# Nanobody design review: a DUF2470 protein from Stackebrandtia

The target was a DUF2470 domain-containing protein from the bacterium Stackebrandtia, and the binder was a nanobody (VHH).

Target sequence: MSNPFTPEVIAAITRHMNHDHGEDTLLICRGVGGHPDATAATMDTFDGDGADFTATVGGSPTTLRIPWSRPLTQRAEVRPEIVRIFHESRAKLGLAD

Starting nanobody: QVQLQESGGGLVQPGGSLRLSCAASGRTLSEYFVSWFRQAPGKEREFVAVADLKSDVTFYADSVQGRFTVSRDDAKNTVYLQMNSLKPEDTAVYYCAIESEDDSFLSYSYWGQGTQVTVSS

Co-folded model of the target and the binder:
Amino acid sequence: MSNPFTPEVIAAITRHMNHDHGEDTLLICRGVGGHPDATAATMDTFDGDGADFTATVGGSPTTLRIPWSRPLTQRAEVRPEIVRIFHESRAKLGLAD
Amino acid sequence: QVQLQESGGGLVQPGGSLRLSCAASGRTLSEYFVSWFRQAPGKEREFVAVADLKSDVTFYADSVQGRFTVSRDDAKNTVYLQMNSLKPEDTAVYYCAIESEDDSFLSYSYWGQGTQVTVSS
């Protein structure tokens, strides 16, 4: 199996990020994702090596991939790694806001 | 209600080590994400580490990876941050915080008062 995560796990996590953490998903794409001018973002999918996002940059969709800090194989690893990436993105952007 | 208390801070020389403690009352820490943050004077609060104690999974900020380690003592309801190879840029007030596993995993419900770490050159 090339992706250790089931479609059900991927759907649950991406839906949660997009529905409940949309502004945080945007910050991730602006920071670690390298698109500080993005105006919208969705988390599309992920596998054991990273996650794929679509960001709106200049009114156009731009796809991007953020690698995990290490290969992941368990659902329990994904949320803490997203926490790390989120805070790294805040640091890159110099945010208090 | 949960109360968190950090301890173990102090003055240390560059290259030295300290172990910080985050003791909790009111709830069992092993059911939460526990994170460490730090804030130097005049700077934004900076992420240091996150640990999911239920699954024993930990991730670190790049600036501390390989030097800092999270551990715990469940009998004492305490999480530790072992800090090795300390540098002057590690000087800060260190905080622990608990985030809920529900819809708020990117935000924190409870914070400690902080403990000062000073690394003097």
């Amino acid at each position: 199996m090339s992706n250790p995560f089931t479609p059900e796990v991927i759907a649950a996590i991406t839906r949660h990020m997009n529905h409940d953490h949309g502004e945080d998903t945007l910050l991730i794409c602006r920071g670690v994702g390298g698109h500080p001018d993005a105006t919208a973002a969705t988390m599309d999918t992920f596998d054991g090596d990273g996650a794929d996002f679509t960001a709106t940059v200049g009114g156009s969709p731009t796809t991007l991939r953020i690698p995990w800090s290490r290969p992941l194989t368990q659902r329990a690893e994904v949320r803490p790694e997203i926490v790390r990436i989120f805070h790294e993105s805040r640091a890159k952007l110099g945010l208090a806001d | 209600q949960v109360q968190l208390q950090e301890s173990g801070g102090g003055l240390v020389q560059p290259g030295g080590s300290l172990r910080l403690s985050c003791a909790a009352s009111g709830r069992t820490l092993s059911e939460y994400f526990v994170s460490w943050f730090r804030q130097a004077p005049g700077k934004e609060r900076e992420f240091v580490a996150v640990a999911d104690l239920k699954s024993d999974v930990t991730f670190y900020a790049d600036s501390v990876q390989g030097r800092f380690t999270v551990s715990r003592d469940d009998a004492k309801n305490t999480v530790y941050l072992q800090m090795n190879s300390l540098k002057p840029e590690d000087t800060a007030v260190y905080y622990c915080a608990i985030e809920s596993e529900d819809d708020s995993f990117l935000s924190y419900s409870y914070w400690g008062q902080g403990t000062q770490v000073t690394v003097s050159s």

The site was mostly helical. One stretch of the target presented nonpolar P80, V83 and F86 among E77, R79, R84 and H87. A second helix contributed M17, H21 and D24, and a loop added R70 and L72. Numbering runs sequentially along each chain and follows no antibody scheme.

None of these nanobodies was made or assayed, so all structures and outcomes are predictions. Each variant was built on the incumbent, the best design up to that point, and compared with it. Swapped positions always belong to the binder.

## The CDR2 patch and the CDR3 loop

The first variant combined F to L at position 59, S to Q at position 100 and D to N at position 102. In CDR2, F59 had rested against target R70, L72, P80, E81 and R84. In CDR3, S100 had no lasting contact and D102 only grazed target R79. The combination was expected to reduce affinity greatly. No reliable binding arrangement emerged, and although the loss of the F59 ring was the obvious suspect, the swaps could not be separated.

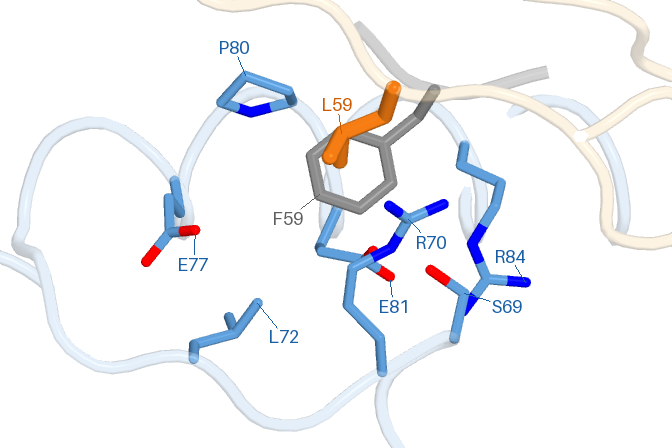
F to L at position 59, with the old side chain in gray, the new one in orange, and target residues including R70, L72, P80 and R84 in blue. Throughout, dashed lines are the polar contacts of just the one model drawn; a bond that most other predictions lack is treated as absent in the text.

The next swap was E to W at position 101, where the glutamate had lightly brushed target R79. A reduction in affinity was expected. The tryptophan settled against R79 and binder F37 reached target D97, but binder D62 lost its salt bridge to target R84. The added packing may not have repaid that loss, or the removal of a negative charge near an arginine.

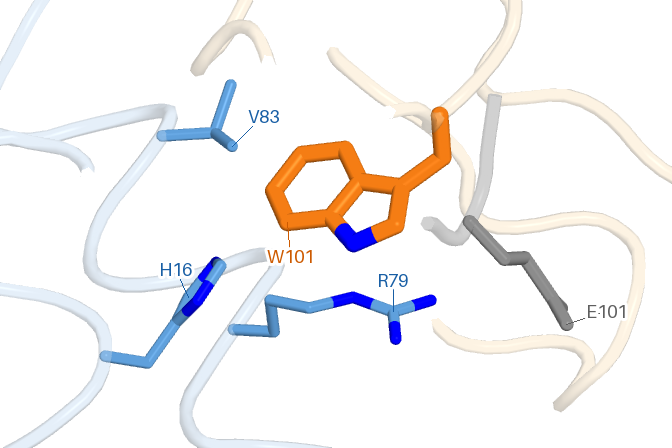
E to W at position 101, beside target H16, R79 and V83.

Another variant joined F to V at position 33, F to S at position 59 and L to Y at position 106. F33 had covered target R79, P80 and V83, F59 had occupied the patch around target L72 and P80, and L106 had leaned on target H21, D24, V83 and F86. These swaps were expected to reduce affinity sharply. The binder could no longer be placed with confidence, plausibly because both phenylalanines had been removed from around target P80, though the tyrosine may also have contributed.

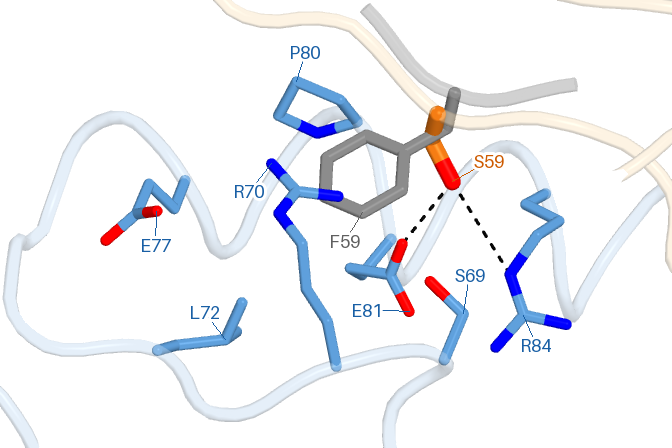
F to S at position 59, among target R70, L72, P80, E81 and R84.

F to L at position 105 altered a CDR3 ring that had nestled among target H16, M17, H21, R79, I82 and V83. This was expected to reduce affinity. Leucine touched target M17, H21 and D24 but no longer reached the other helix. Binder F37 gained target D97, while binder E44 and D62 lost target A96 and R84, respectively. Phenylalanine seemed to span the helices in a way that the smaller side chain could not.

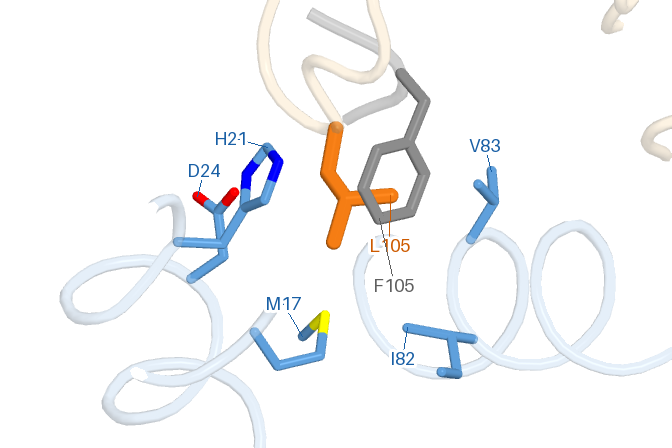
F to L at position 105, with the old binder laid onto the new pose, near target M17, H21, D24, I82 and V83.

F to Q at position 59 came alone, replacing the ring that lay between the target's R70 loop and P80 helix. The expected effect was a large reduction in affinity, and no dependable pose remained. This isolated position 59 as sensitive. A flexible, polar amide was probably a poor substitute for a flat ring against leucine, proline and the hydrocarbon stems of arginines. The earlier variants carrying leucine or serine here fitted the same need for a ring.

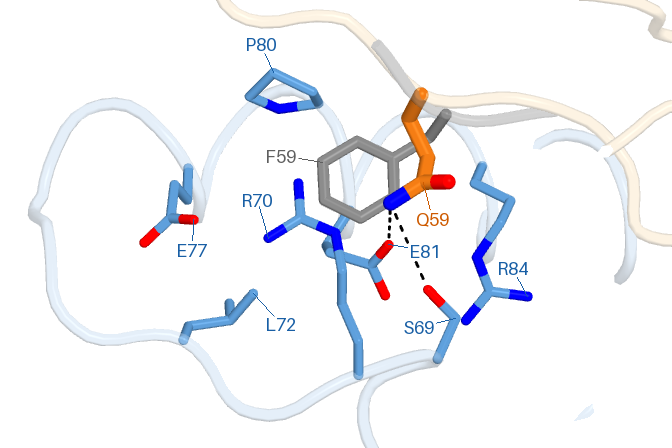
F to Q at position 59, facing target R70, L72, E77, P80, E81 and R84.

D to I at position 52, E to F at position 99 and D to Q at position 103 each removed an acid. D52 had skimmed target A76 and P80, E99 had just reached target V83, and D103 had sat near the like charge of target D20. Together they were expected to reduce affinity severely. The complex became too uncertain to interpret, and any relief of repulsion at position 103 was apparently outweighed.

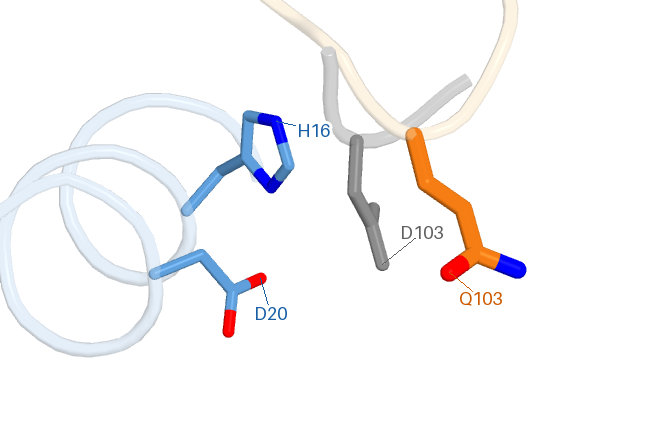
D to Q at position 103, near target H16 and D20.

D to T at position 52 then changed only the aspartate at the edge of target A76 and P80. Even this was expected to reduce affinity greatly, leaving no convincing pose. Such faint contacts did not explain the result. D52 may have supported the shape of CDR2, which would also fit the outcome of the variant with isoleucine there.

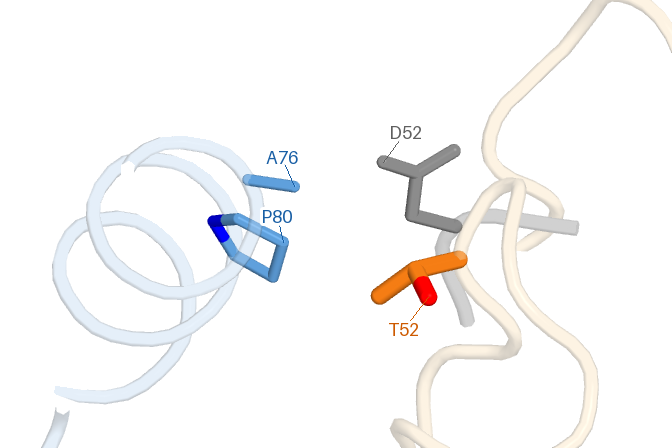
D to T at position 52, with the variant laid onto the earlier pose, beside target A76 and P80.

## CDR3 beside target F86 and H87

L to G at position 106 deleted a side chain that had pressed against target H21, D24, V83 and F86. The swap was expected to enhance affinity, and this variant replaced the starting design as the incumbent. Glycine only grazed target F86 and H87, but binder E99 formed a salt bridge with target R79 and binder F37 met target D97. Less bulk and a freer backbone probably let CDR3 settle differently, a reminder that a residue can make contacts and still hinder the overall fit.

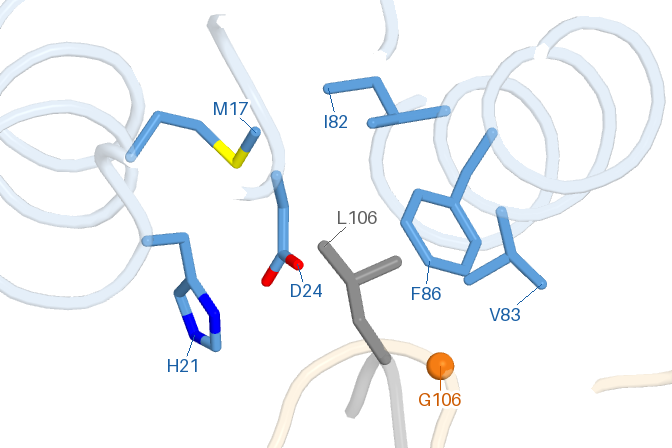
L to G at position 106, among target M17, H21, D24, V83 and F86.

With G106 in place, Y to D at position 108 replaced a tyrosine that both lay against target H87 and hydrogen-bonded to it. A steep reduction in affinity was expected. The aspartate held no stable contact with the target, presumably because it lacked both the ring surface and the reach of tyrosine.

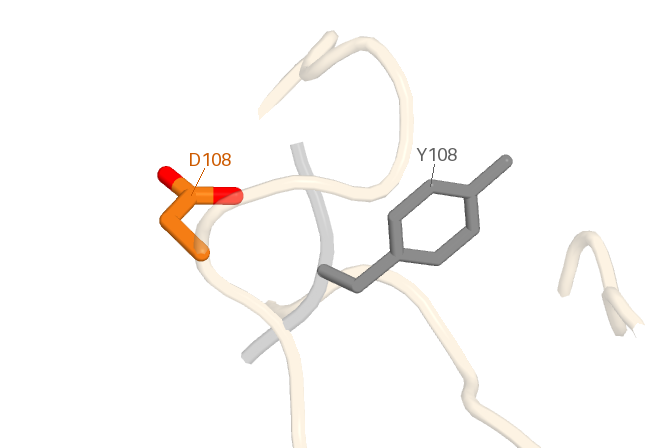
Y to D at position 108, with the old binder laid onto the new pose.

## Around target R79 and H21

The following variant carried F to Y at position 33, V to T at position 34 and T to A at position 58. In the incumbent, F33 lay on target R79 and P80, V34 had no persistent target contact, and T58 made a backbone hydrogen bond to target R70. The set was expected to enhance affinity, and all three swaps were carried forward. Y33 kept the same partners, T34 stayed off the target, and A58 only brushed R70. Elsewhere, binder D103 gained a hydrogen bond to target H21. A small shift of the loops may have helped, but no single swap could be credited.

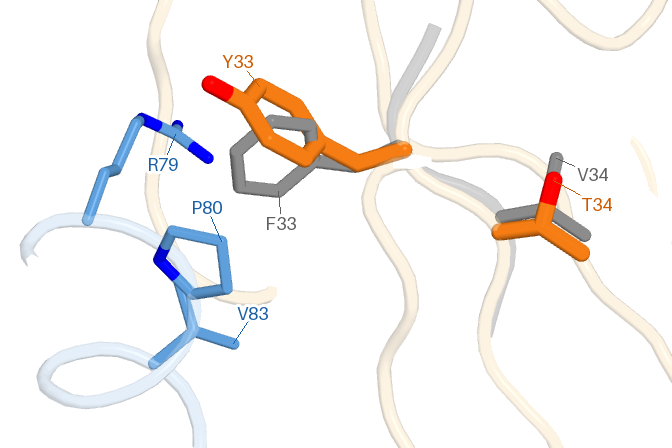
F to Y at position 33 and V to T at position 34, with target R79, P80 and V83.

D to S at position 103 removed an aspartate that by then had hydrogen bonds to target H16 and H21, including a backbone bond to H21, and a salt bridge to target R79. Enhanced affinity was expected, making this the new incumbent. Serine itself scarcely met H21, but binder S104 and the backbone of binder F105 both gained hydrogen bonds to target D24. Binder F47 also gained a backbone hydrogen bond to target D97. Shedding a negative charge may have let the loop approach acidic D24 more comfortably.

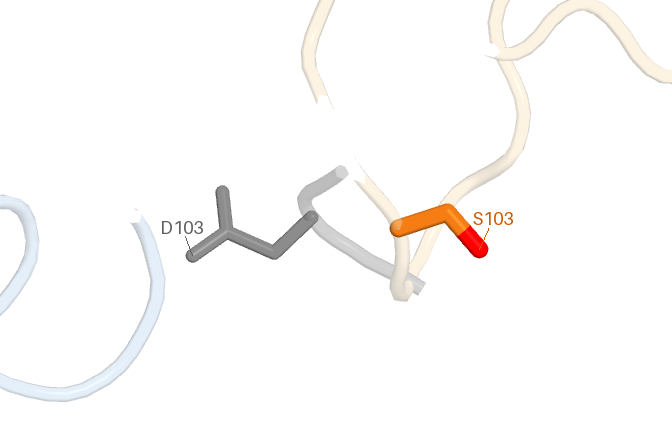
D to S at position 103, with the old binder superimposed on the new pose.

## The P80 and V83 ridge and its polar flanks

V to R at position 50, E to L at position 99 and S to A at position 104 came together. V50 had sat on target P80 and V83, E99 had paired with target R79, and S104 had bonded to target D24. This variant was expected to reduce affinity drastically, and it gave no trustworthy pose. A long, charged side chain at a nonpolar spot, or the loss of either polar link, could have been responsible.

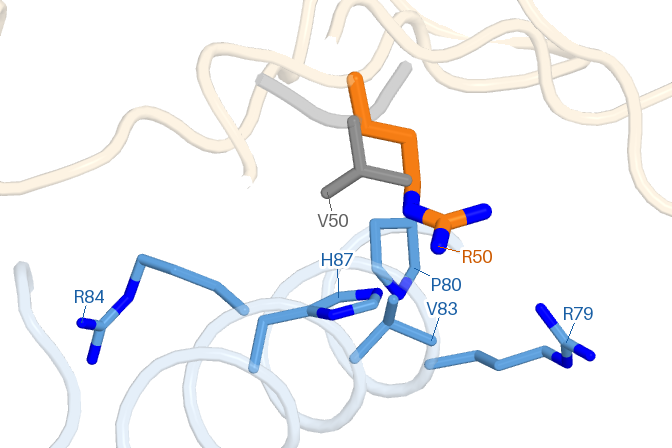
V to R at position 50, with the variant laid onto the earlier pose, near target R79, P80, V83, R84 and H87.

Y to W at position 33 enlarged the ring resting on target R79 and P80. It was expected to reduce affinity by a wide margin. Tryptophan kept those partners and added target V83, but binder E99 and F105 lost their contacts with target R79, and binder S104 lost its bond to target D24. The larger ring likely disturbed the seating of CDR3.

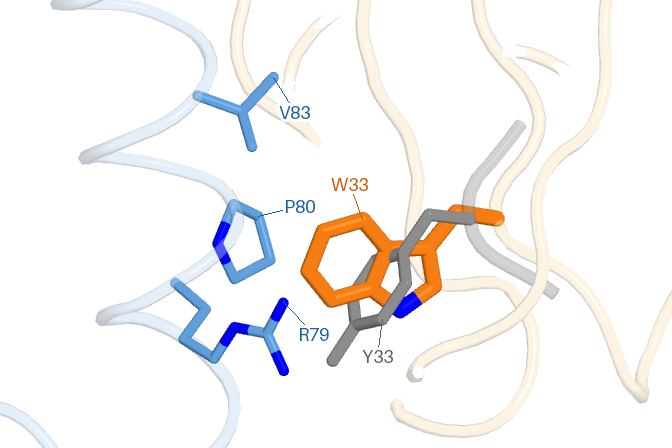
Y to W at position 33, against target R79, P80 and V83.

Y to H at position 33 was combined with V to N at position 57 and S to N at position 103. Y33 had covered target R79 and P80, V57 had lain on target E77 and P80, and S103 had grazed target H21. The expected result was a large reduction in affinity. Binder H33 touched and hydrogen-bonded to R79, N57 kept E77, and N103 still grazed H21. Neither H33 nor N57 packed against P80, and the hydrogen bonds from binder F47 to target D97 and binder S104 to target D24 disappeared. Uncovering the proline was one plausible cause, though no swap was isolated.

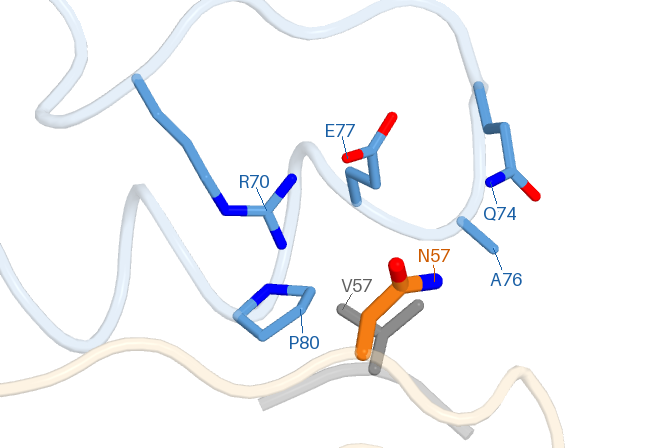
V to N at position 57, near target R70, Q74, A76, E77 and P80.

S to T at position 104 added a methyl group to the side chain that hydrogen-bonded to target D24. This was expected to reduce affinity. Threonine made only glancing contact with target H21 and D24, and binder F47 lost its backbone bond to target D97. The branch may have kept the hydroxyl from pointing toward the aspartate.

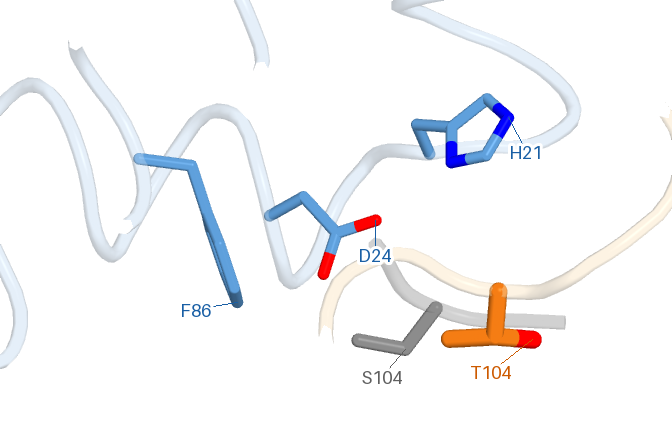
S to T at position 104, beside target H21, D24 and F86.

A further variant brought T to S at position 28, S to D at position 103 and F to P at position 105. T28 had no regular target contact, and S103 lay at the fringe of target H21. F105 had fitted among target M17, H21, D24, R79, I82, V83 and F86, with a backbone bond to D24. Reduced affinity was expected. Proline retained only V83 and F86, while binder D103 made a backbone hydrogen bond to target R79 and binder S104 gained a hydrogen bond to target H21. Proline has neither an aromatic ring nor a backbone NH, which probably mattered, but the return of aspartate also undid an earlier favorable swap.

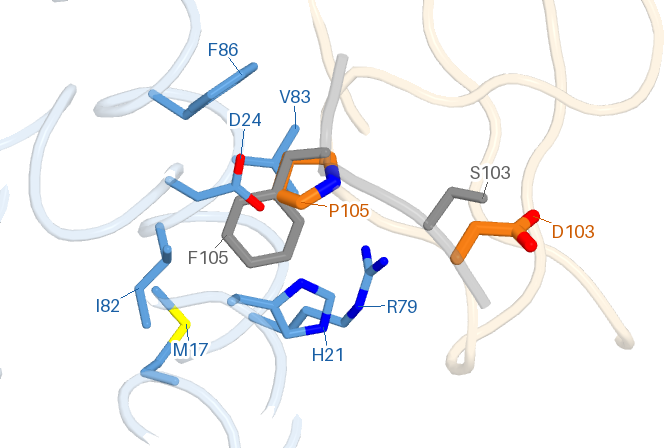
F to P at position 105 and S to D at position 103, among target M17, H21, D24, R79, I82, V83 and F86.

V to Q at position 50 changed only the valine seated on target P80 and V83. It was expected to reduce affinity greatly, and the binder had no well-defined placement. Like the arginine tried earlier, glutamine is longer and more polar than valine, suggesting that this spot suited a compact, nonpolar side chain.

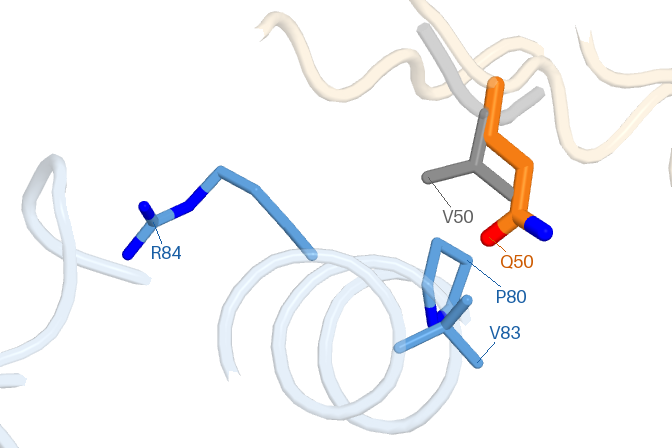
V to Q at position 50, with the variant laid onto the earlier pose, beside target P80, V83 and R84.

## The whole interface

The best design was the incumbent established by D to S at position 103. It also carried F to Y at position 33, V to T at position 34, T to A at position 58 and L to G at position 106. Together these swaps were expected to enhance affinity greatly over the start, and the interface was modelled with confidence.

Final nanobody: QVQLQESGGGLVQPGGSLRLSCAASGRTLSEYYTSWFRQAPGKEREFVAVADLKSDVAFYADSVQGRFTVSRDDAKNTVYLQMNSLKPEDTAVYYCAIESEDSSFGSYSYWGQGTQVTVSS

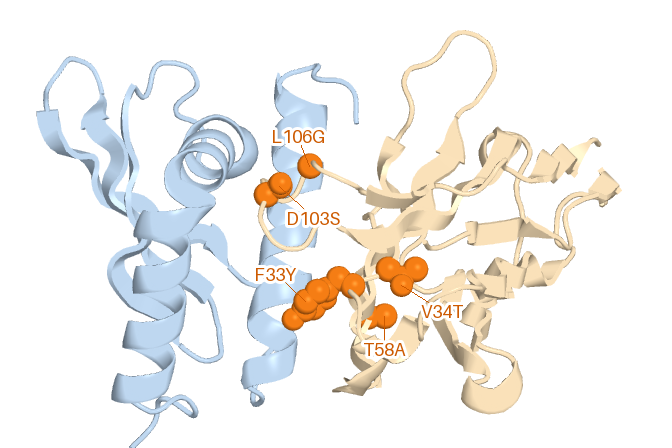
The final complex, with the target in pale blue, the binder in pale orange and the side chains that differ from the start as orange spheres.

The predictions favored a close, largely nonpolar cover over target P80 and V83. On the binder, that meant phenylalanine at 59, compact valine at 50 and a tyrosine-sized ring at 33, with weaker evidence for valine at 57. They also favored phenylalanine at 105 to bridge the helices and tyrosine at 108 to engage target H87. In the framework, binder F37, R45 and F47 met the target's terminal D97, though none of them was varied.

Around binder F105, the predictions preferred small residues: serine at 103, serine at 104 to bond with target D24, and glycine at 106, which came with the salt bridge from binder E99 to target R79. They argued against long polar side chains at 50, tryptophan at 33 or 101, threonine at 104, replacing D52, and giving up the rings at 59, 105 or 108. Extra contact at one position was a poor guide to predicted affinity when it came at the cost of interactions elsewhere.